The target was the sulfur relay protein DsrH from Piscirickettsiaceae.

Target sequence: MLFILNKNNCIARMHIENAAKGDIILLIEEAVYAAIENNQPRLASDAKVYALEPDMQARGITAKQCQCDTEYVDYNGFVELVATNNPVRSAF

Starting minibinder sequence: NEEEEEEVEELIRILRELWRDFEDLFFDIMRRILRRINRREEEEGGEEARRLRRSFIRLFRKMLRIMKIAHEILEDIIDEIRRAAQ

This is the structural model for those sequences.
Amino acid sequence: MLFILNKNNCIARMHIENAAKGDIILLIEEAVYAAIENNQPRLASDAKVYALEPDMQARGITAKQCQCDTEYVDYNGFVELVATNNPVRSAF
Amino acid sequence: NEEEEEEVEELIRILRELWRDFEDLFFDIMRRILRRINRREEEEGGEEARRLRRSFIRLFRKMLRIMKIAHEILEDIIDEIRRAAQ
């Protein structure tokens, strides 16, 4: 299952922590702040975590500031995640 | 008034389920379009398929903004329903 998160709040953290192995989390908009290395609480997830690179760039976040197991995608990568995952859930 | 509160929560549950159904439909349509564009690009490799993909991404970004706004409106409606039952 693909979860799209656009906020860095308690609800978003719940989705990250409850995600199962084989699930994918995509961080967009303000949720990209959850990828930062010293963000507390630390992301603890069995799922693969992606962050949308244009949204990181807009906020001045670099890859070296982020947790090492976070992967980065552009909009091409975003739509490929949508193409290869079912169901998709947004926590807008 | 427990009966009124139960009816309101059932209505809210139905509204959230309808949102999930809409979300499922939206991403299913997007997925089907993307898979056709991807097949064309792989088989033909043409500039037309790449151009279609760029145009689709612009549409997809706009549609995501619309979905965000629609979800905010749904949550506002749910809040109004709860307030009206008090």
């Amino acid at each position: 299952m693909l979860f799209i998160l656009n906020k860095n709040n308690c609800i978003a953290r719940m989705h990250i922590e409850n995600a199962a192995k084989g699930d994918i989390i995509l961080l967009i908009e303000e949720a990209v702040y959850a990828a930062i290395e010293n963000n507390q609480p630390r992301l603890a997830s069995d799922a693969k975590v992606y962050a949308l690179e244009p949204d990181m760039q807009a906020r001045g976040i670099t890859a070296k500031q982020c947790q090492c197991d976070t992967e980065y995608v552009d909009y091409n990568g975003f739509v490929e995640l949508v193409a290869t995952n079912n169901p998709v859930r947004s926590a807008f | 008034n427990e009966e009124e509160e139960e009816e309101v929560e059932e209505l809210i549950r139905i509204l959230r389920e309808l949102w999930r159904d809409f979300e499922d439909l939206f991403f299913d349509i997007m997925r089907r379009i993307l898979r056709r564009i991807n097949r064309r690009e792989e088989e033909e490799g043409g500039e037309e398929a790449r151009r279609l993909r760029r145009s689709f991404i612009r549409l997809f970004r706009k549609m995501l903004r619309i979905m965000k706004i629609a979800h905010e409106i749904l949550e506002d409606i749910i809040d109004e329903i709860r307030r009206a039952a008090q």

All structures and effects described here were computed from predicted models of the binding interface, and none was measured.

The first mutant, Phe27Ile + Phe60Gly + Lys68Phe, ranked far worse than the starting design, which remained the template, the design on which each mutant was built and against which it was judged. In the binder's first helix, Phe27 had packed against target Ile4, Val82 and Val88, and isoleucine reached only the valines. In the second helix, Phe60 had covered target Phe78 and Val79, whereas glycine hardly met Val79. Phe68 gave up a salt bridge to target Glu29 but found broad packing on Ile4, Ile28, Phe78, Ser90 and Phe92. Binder Arg31, Arg35 and Asn38 also lost hydrogen bonds. The new packing probably could not repay the removal of two buried rings, although the changes were not separated.

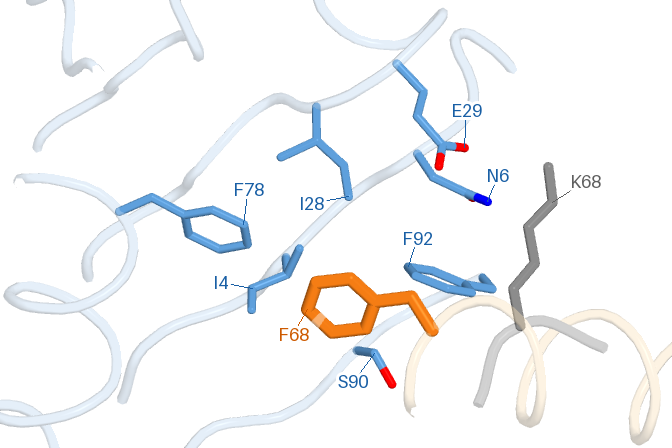
Lys68Phe near target Ile4, Glu29, Phe78 and Phe92, with the old side chain in gray, the new one in orange and target residues in blue. The close-ups each come from a single predicted structure, whose polar contacts are dashed; a bond that most other predictions lack is treated as absent in the text.

Lys68Glu left predicted affinity essentially unchanged, and the template was retained. The change replaced the salt bridge to target Glu29 with a close pair of negative charges, while packing on target Phe92 persisted and binder Leu64 joined it. Such tolerance of charge reversal suggested that the salt bridge contributed little, as is common where water can screen the charges.

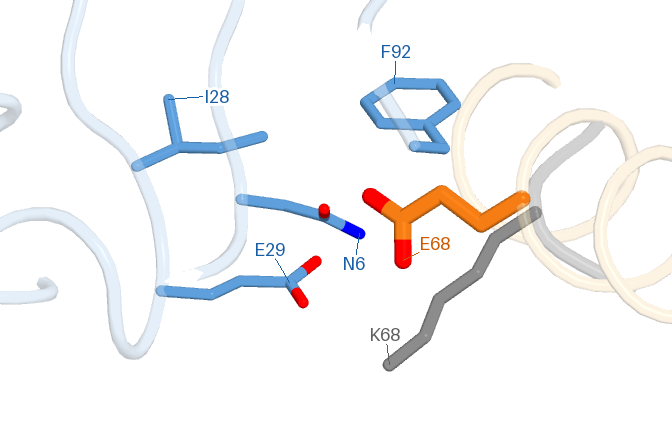
Lys68Glu beside target Glu29 and Phe92.

With His71Lys, predicted affinity increased, and this mutant became the template. Both histidine and lysine, further along the second helix, packed on target Phe92, and binder Leu64 gained contact with the same residue. A flexible, positively charged side chain may have suited the end of the target chain better. The contacts did not settle this, since the Leu64 contact had also appeared with Lys68Glu, to no benefit.

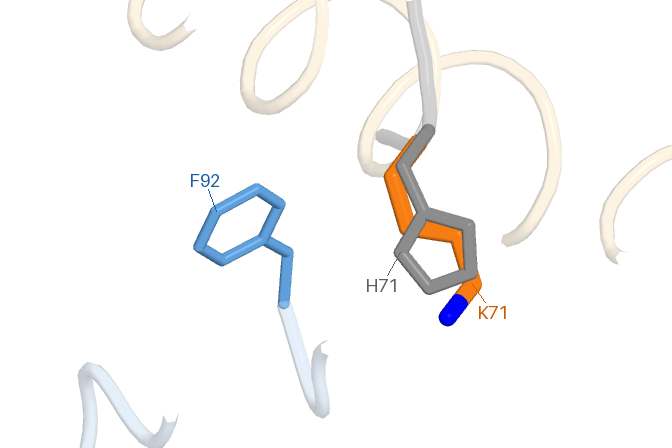
His71Lys next to target Phe92.

Phe27Ser ranked far worse, and the complex could no longer be modelled with confidence. Serine is small and polar, and could hardly replace a ring lying across target Ile4, Val82 and Val88. As a single change, it pointed to Phe27 as a hydrophobic anchor between the target's helix and strands.

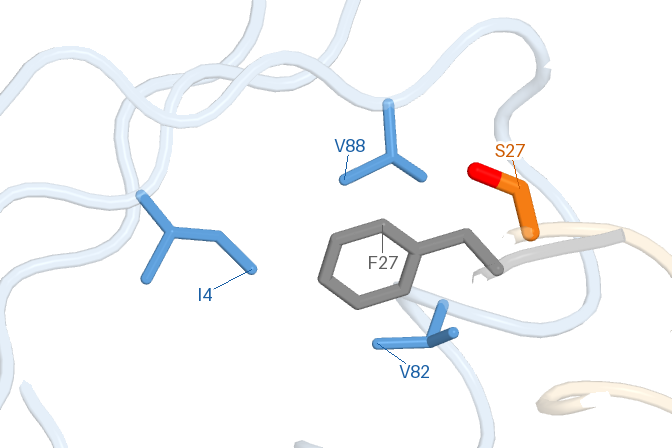
Phe27Ser facing target Ile4, Val82 and Val88.

The mutant Asp28Gly + Lys68Ile + Lys71Phe ranked worse than the template. Binder position 28 had no stable contact with the target in either form. Ile68 and Phe71 both packed on target Phe92, but the salt bridge to Glu29 disappeared, as did the contact between binder Leu64 and Phe92. A new salt bridge from binder Glu23 to target Arg89 did not compensate. Because Glu29 had already seemed a dispensable partner, losing Lys71 was a plausible cause, though it was not isolated.

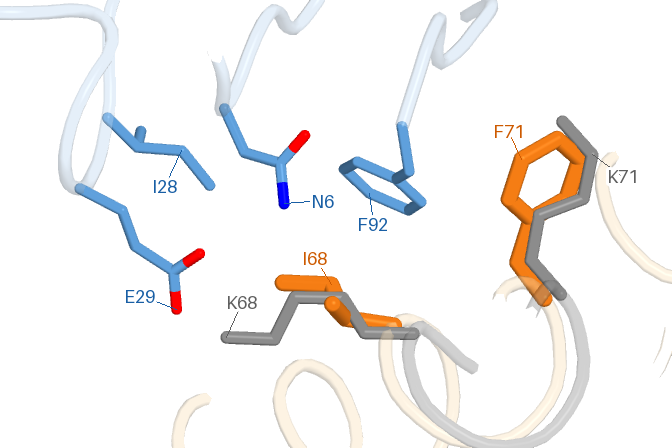
Lys68Ile and Lys71Phe near target Glu29 and Phe92.

For Asp24Glu + Phe27His + Lys68Thr + Lys71Glu, predicted affinity decreased sharply, and no reliable binding mode emerged. In the template, Asp24 formed a salt bridge with target Arg89, Lys68 paired with Glu29 and Lys71 rested on Phe92. Histidine kept a ring at position 27 but brought polar nitrogens to a hydrophobic patch. That liability would agree with the serine result, although the charge reversal at position 71 and the other changes may have contributed.

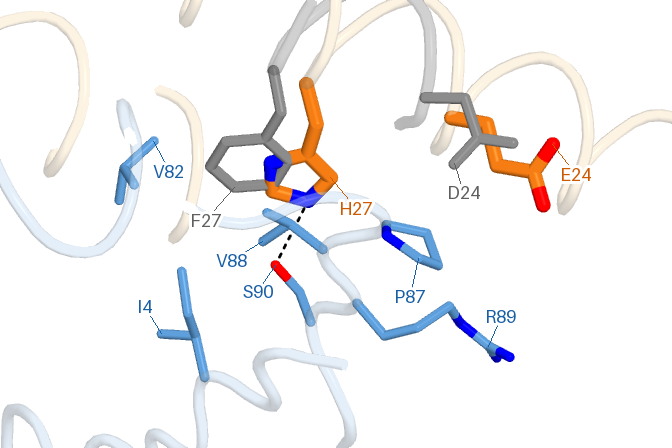
Phe27His and Asp24Glu with target Ile4, Val82, Val88 and Arg89.

Leu34Phe + Asn38His + Arg53Tyr + Arg61Ala lowered predicted affinity. Phe34 kept the leucine's packing on target Val79 and Ala83 and extended it to Glu80, and Ala61 still touched Tyr75. However, His38 lost the asparagine's hydrogen bond to target Glu80, and Tyr53 only grazed Asn76 and Glu80, where arginine had made a salt bridge. Depriving this carboxylate of both polar partners while placing a ring beside it may have been costly.

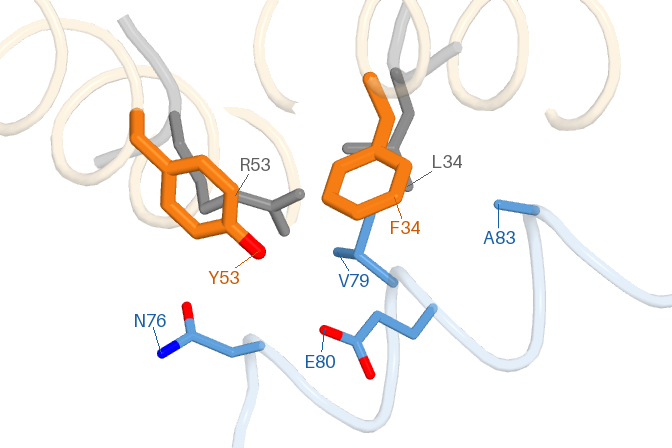
Leu34Phe and Arg53Tyr beside target Asn76, Val79, Glu80 and Ala83.

Arg20Asn ranked about level with the template and was not adopted. Arg20, in the first helix, had packed against target Arg89, bringing two positive charges together, whereas asparagine made no lasting contact. Relief of the repulsion and loss of the packing may have cancelled, or neither may have mattered much.

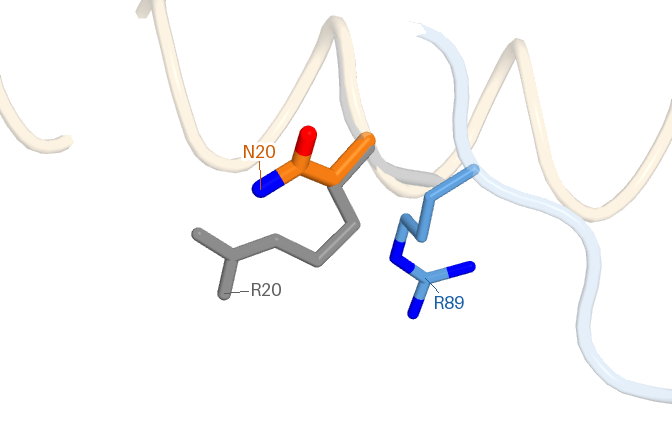
Arg20Asn opposite target Arg89.

Predicted affinity decreased with Arg61Glu. Both residues packed on target Tyr75 from the second helix, so the contacts alone did not explain the result. Arginine can lay its long, positively charged side chain over an aromatic ring, an interaction that a shorter, negative glutamate would be expected to reproduce poorly.

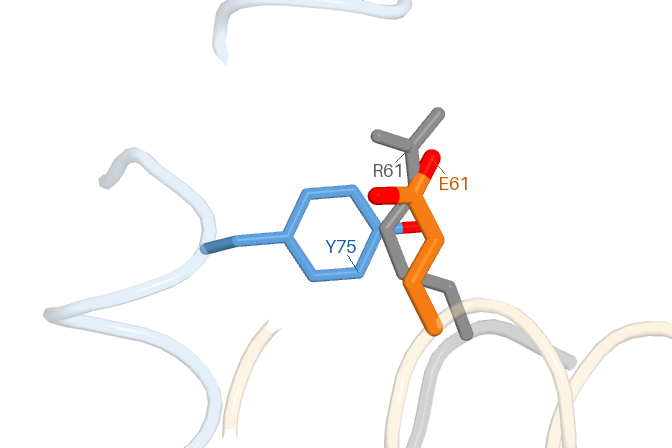
Arg61Glu against target Tyr75.

Arg31Tyr ranked far worse and gave no dependable model of the complex. Binder Arg31 had donated hydrogen bonds to the backbone of target Val82 and Asn85 while packing on Ala83 and Asn86, where the target's helix ends in a loop. Helix ends expose carbonyl oxygens that suit a positive group with several donors. A rigid tyrosine with one hydroxyl presumably could not serve them in the same way.

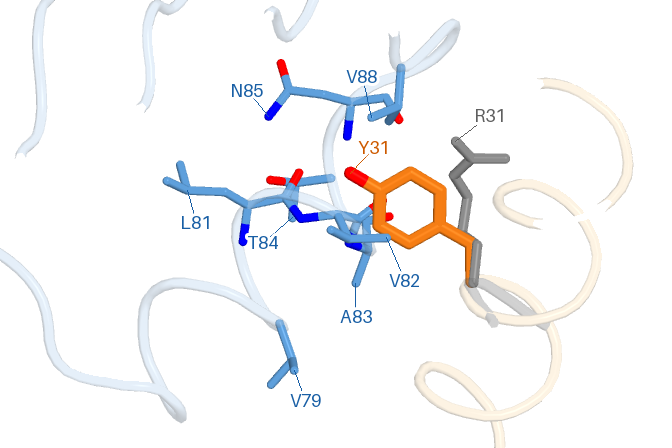
Arg31Tyr overlaid on the template's pose, near target Val82, Ala83 and Asn85.

A large decrease in predicted affinity followed Glu23Lys. Glu23, in the first helix, had packed on target Arg89 and Ser90 and hydrogen-bonded to both the backbone and side chain of the serine. Lysine held no steady contact, and the binder shifted, losing the Asp24 salt bridge to target Arg89 and the packing of Lys71 on target Phe92. The site appeared to need a hydrogen-bond acceptor, whereas lysine only donates and would also repel Arg89.

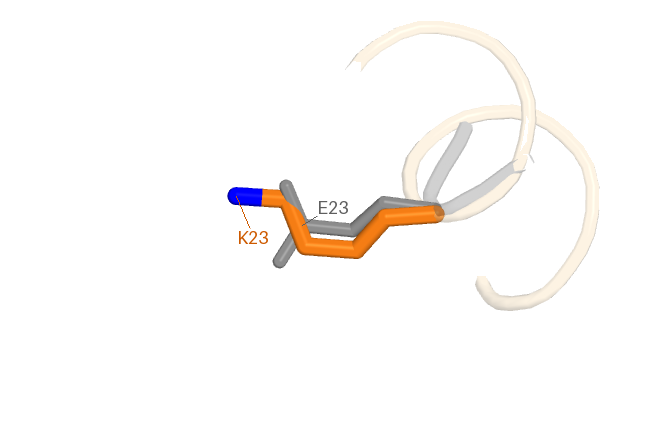
Glu23Lys, with the earlier binder overlaid on the new pose and no target residue near enough to be drawn.

The combination Glu23Thr + Asp24Gln + Arg31Thr + Asn38His also ranked far worse, with no trustworthy placement of the binder. It replaced the first-helix partners of target Ser90, Arg89, the Val82 and Asn85 backbone, and Glu80, respectively. The new residues were polar, but they lacked the two acidic charges and the reach of arginine. Polarity alone therefore seemed insufficient, though the loss could not be apportioned.

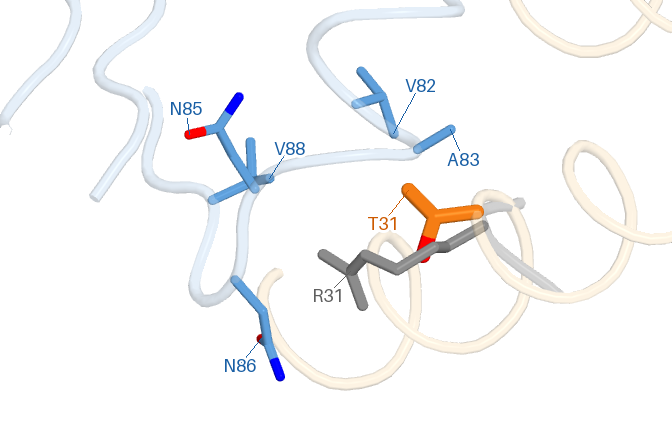
Arg31Thr overlaid on the template's pose, near target Val82, Ala83, Asn85 and Asn86.

With Arg31Met + Phe56Leu + Arg61Gln, predicted affinity fell steeply and the binding mode was again uncertain. Methionine approaches the length of arginine but cannot donate its hydrogen bonds to the target backbone. The mutant also removed the Phe56 ring from target Val79 and the positive charge beside target Tyr75. The result was consistent with a need for Arg31, without isolating it.

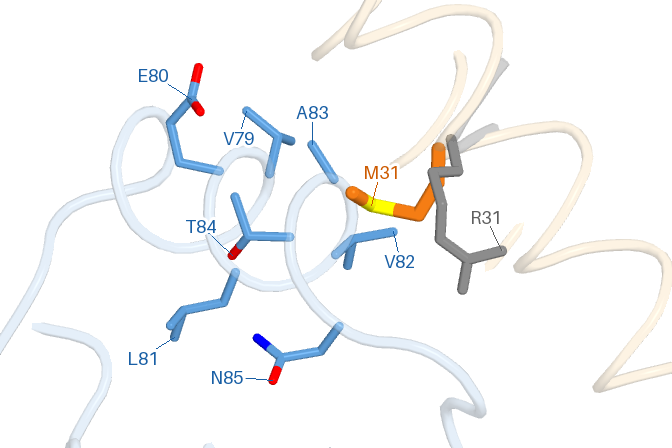
Arg31Met overlaid on the template's pose, near target Val82, Ala83 and Asn85.

Glu23Gln + Leu34Tyr + Ile57Val + Phe60Met ranked far below the template and yielded no credible docked structure. Glutamine removed the charge from the partner of target Ser90. The other changes all affected residues packed around target Val79: Leu34 had also touched Ala83, Ile57 had touched Tyr75 and Asn76, and Phe60 had touched Phe78 and Val82. Reshaping this hydrophobic cluster while weakening a polar anchor was probably too much for the interface.

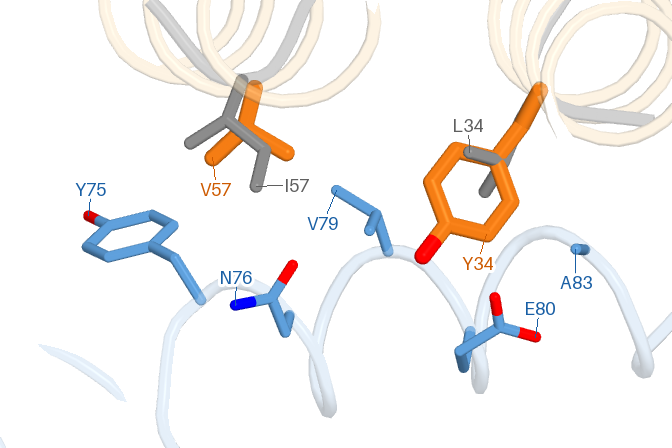
Leu34Tyr and Ile57Val overlaid on the template's pose, near target Tyr75, Asn76, Val79 and Ala83.

Ile57Thr + Arg61Lys + Leu64Ile, all in the second helix, ranked worse. Thr57 still packed on target Tyr75 and made a hydrogen bond to Asn76, but lost the isoleucine's contact with Val79. Lys61 stayed on Tyr75, and Ile64 kept target Phe78 but no longer reached Phe92. Although the changes looked conservative, together they thinned the hydrophobic packing, which one exposed hydrogen bond apparently did not offset.

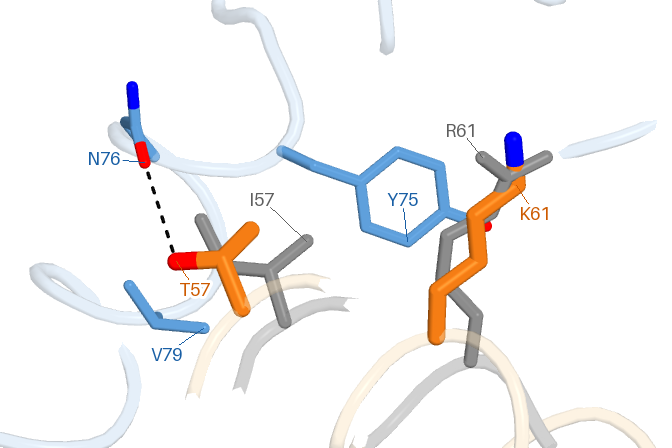
Ile57Thr and Arg61Lys with target Tyr75, Asn76 and Val79.

Glu4Leu + Arg16Tyr + Glu23Asp ranked better, and all three changes passed into the template. Binder positions 4 and 16 had no steady target contact before or after. Asp23 preserved both hydrogen bonds to target Ser90 while ceasing to pack on Arg89. Binder Phe27 gained contact with Ser90, and Arg31 lost its bond to the Val82 backbone. The shorter carboxylate may have held the serine with less flexibility to lose, but indirect effects of the other two changes could not be excluded.

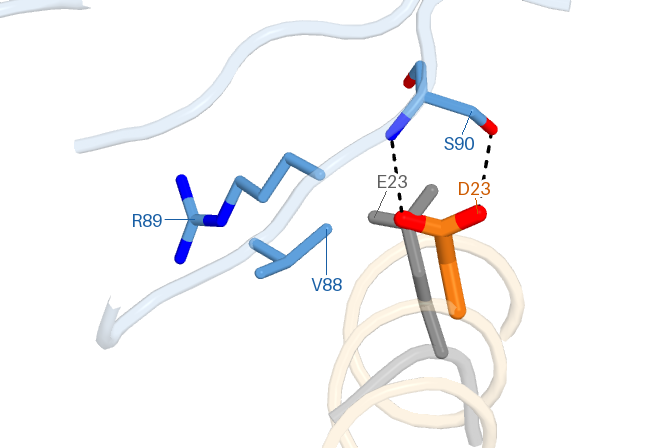
Glu23Asp beside target Val88, Arg89 and Ser90.

For Arg20Asn + Phe26Ala + Asp28Gly + Gly45Pro, predicted affinity increased, making this the new template. Only Asn20 touched the target, packing on Arg89 without the arginine's like charge. Positions 26 and 28 lay in the first helix and position 45 in the binder's loop. Binder Trp19 gained hydrogen bonds to the backbone and side chain of target Ser90, and Asp23 gained packing on Arg89, while Phe27 lost Ser90 and Leu34 lost Val82 and Ala83. Since Arg20Asn had been neutral alone on an earlier template, the gain may have come from a subtle reseating of the helix by the combination.

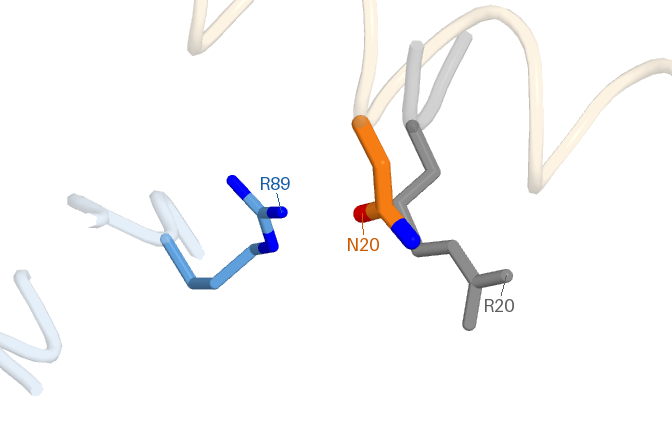
Arg20Asn, as part of the combined mutant, next to target Arg89.

Phe60Leu ranked far worse than this template. Phenylalanine had spanned target Phe78, Val79 and Val82, whereas leucine reached only Phe78. Binder Trp19 also lost its bond to the Ser90 side chain, although Leu34 regained Ala83. Hydrophobic character alone seemed inadequate at position 60, where the broad, flat ring probably fitted the target's helix better.

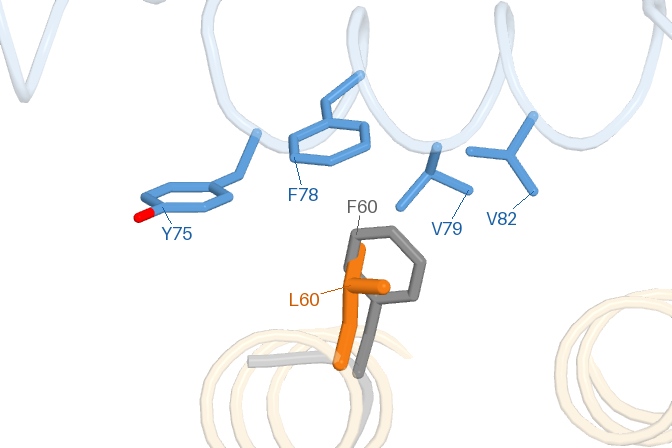
Phe60Leu facing target Tyr75, Phe78, Val79 and Val82.

Asp24Gly + Phe56Gln + Phe60Leu decreased predicted affinity, and the template stood. Gly24 lost the salt bridge to target Arg89, and Gln56 still touched Val79. Binder Trp19 lost both bonds to Ser90 and Asn20 left Arg89, while Phe27, Leu34 and Arg35 each gained a contact. Here Leu60 reached all three of the phenylalanine's partners, which may explain why the penalty was milder than for Phe60Leu alone. Even so, restoring these contacts did not restore the ranking.

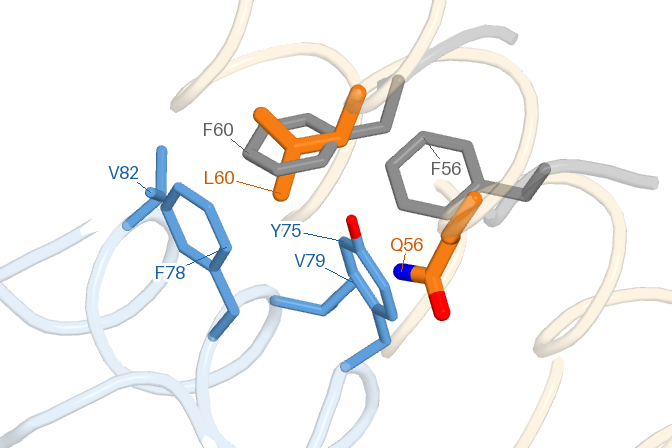
Phe60Leu and Phe56Gln with target Tyr75, Phe78, Val79 and Val82.

The best design overall carried Glu4Leu + Arg16Tyr + Arg20Asn + Glu23Asp + Phe26Ala + Asp28Gly + Gly45Pro + His71Lys. It ranked far better than the starting design, and its interface was predicted with confidence.

Final sequence: NEELEEEVEELIRILYELWNDFDDLAFGIMRRILRRINRREEEEPGEEARRLRRSFIRLFRKMLRIMKIAKEILEDIIDEIRRAAQ

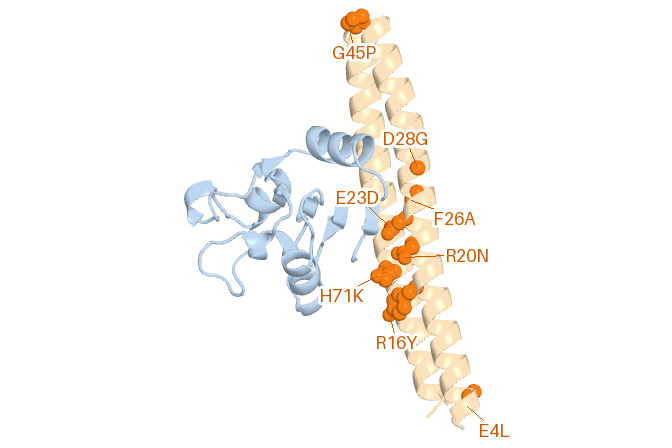
The final complex, with the target in pale blue, the binder in pale orange and side chains that differ from the start as orange spheres.

Taken together, the predictions favored a binder with Phe27 on target Ile4, Val82 and Val88, and Phe60 on Phe78, Val79 and Val82, supported by hydrophobic residues at positions 34, 56, 57 and 64. Around this core they favored Arg31 bonded to the backbone at the end of the target's helix, and a carboxylate at position 23 bonded to Ser90, joined in the best design by Trp19 and by Asp24 paired with Arg89. Arginine was preferred at position 61 on Tyr75 and lysine at position 71 on Phe92, whereas positions 20 and 68 each tolerated a change of charge. The changes to avoid, on these predictions, were smaller or polar replacements of the two anchoring phenylalanines, loss of Arg31, a positive charge at position 23 and a negative one at position 61.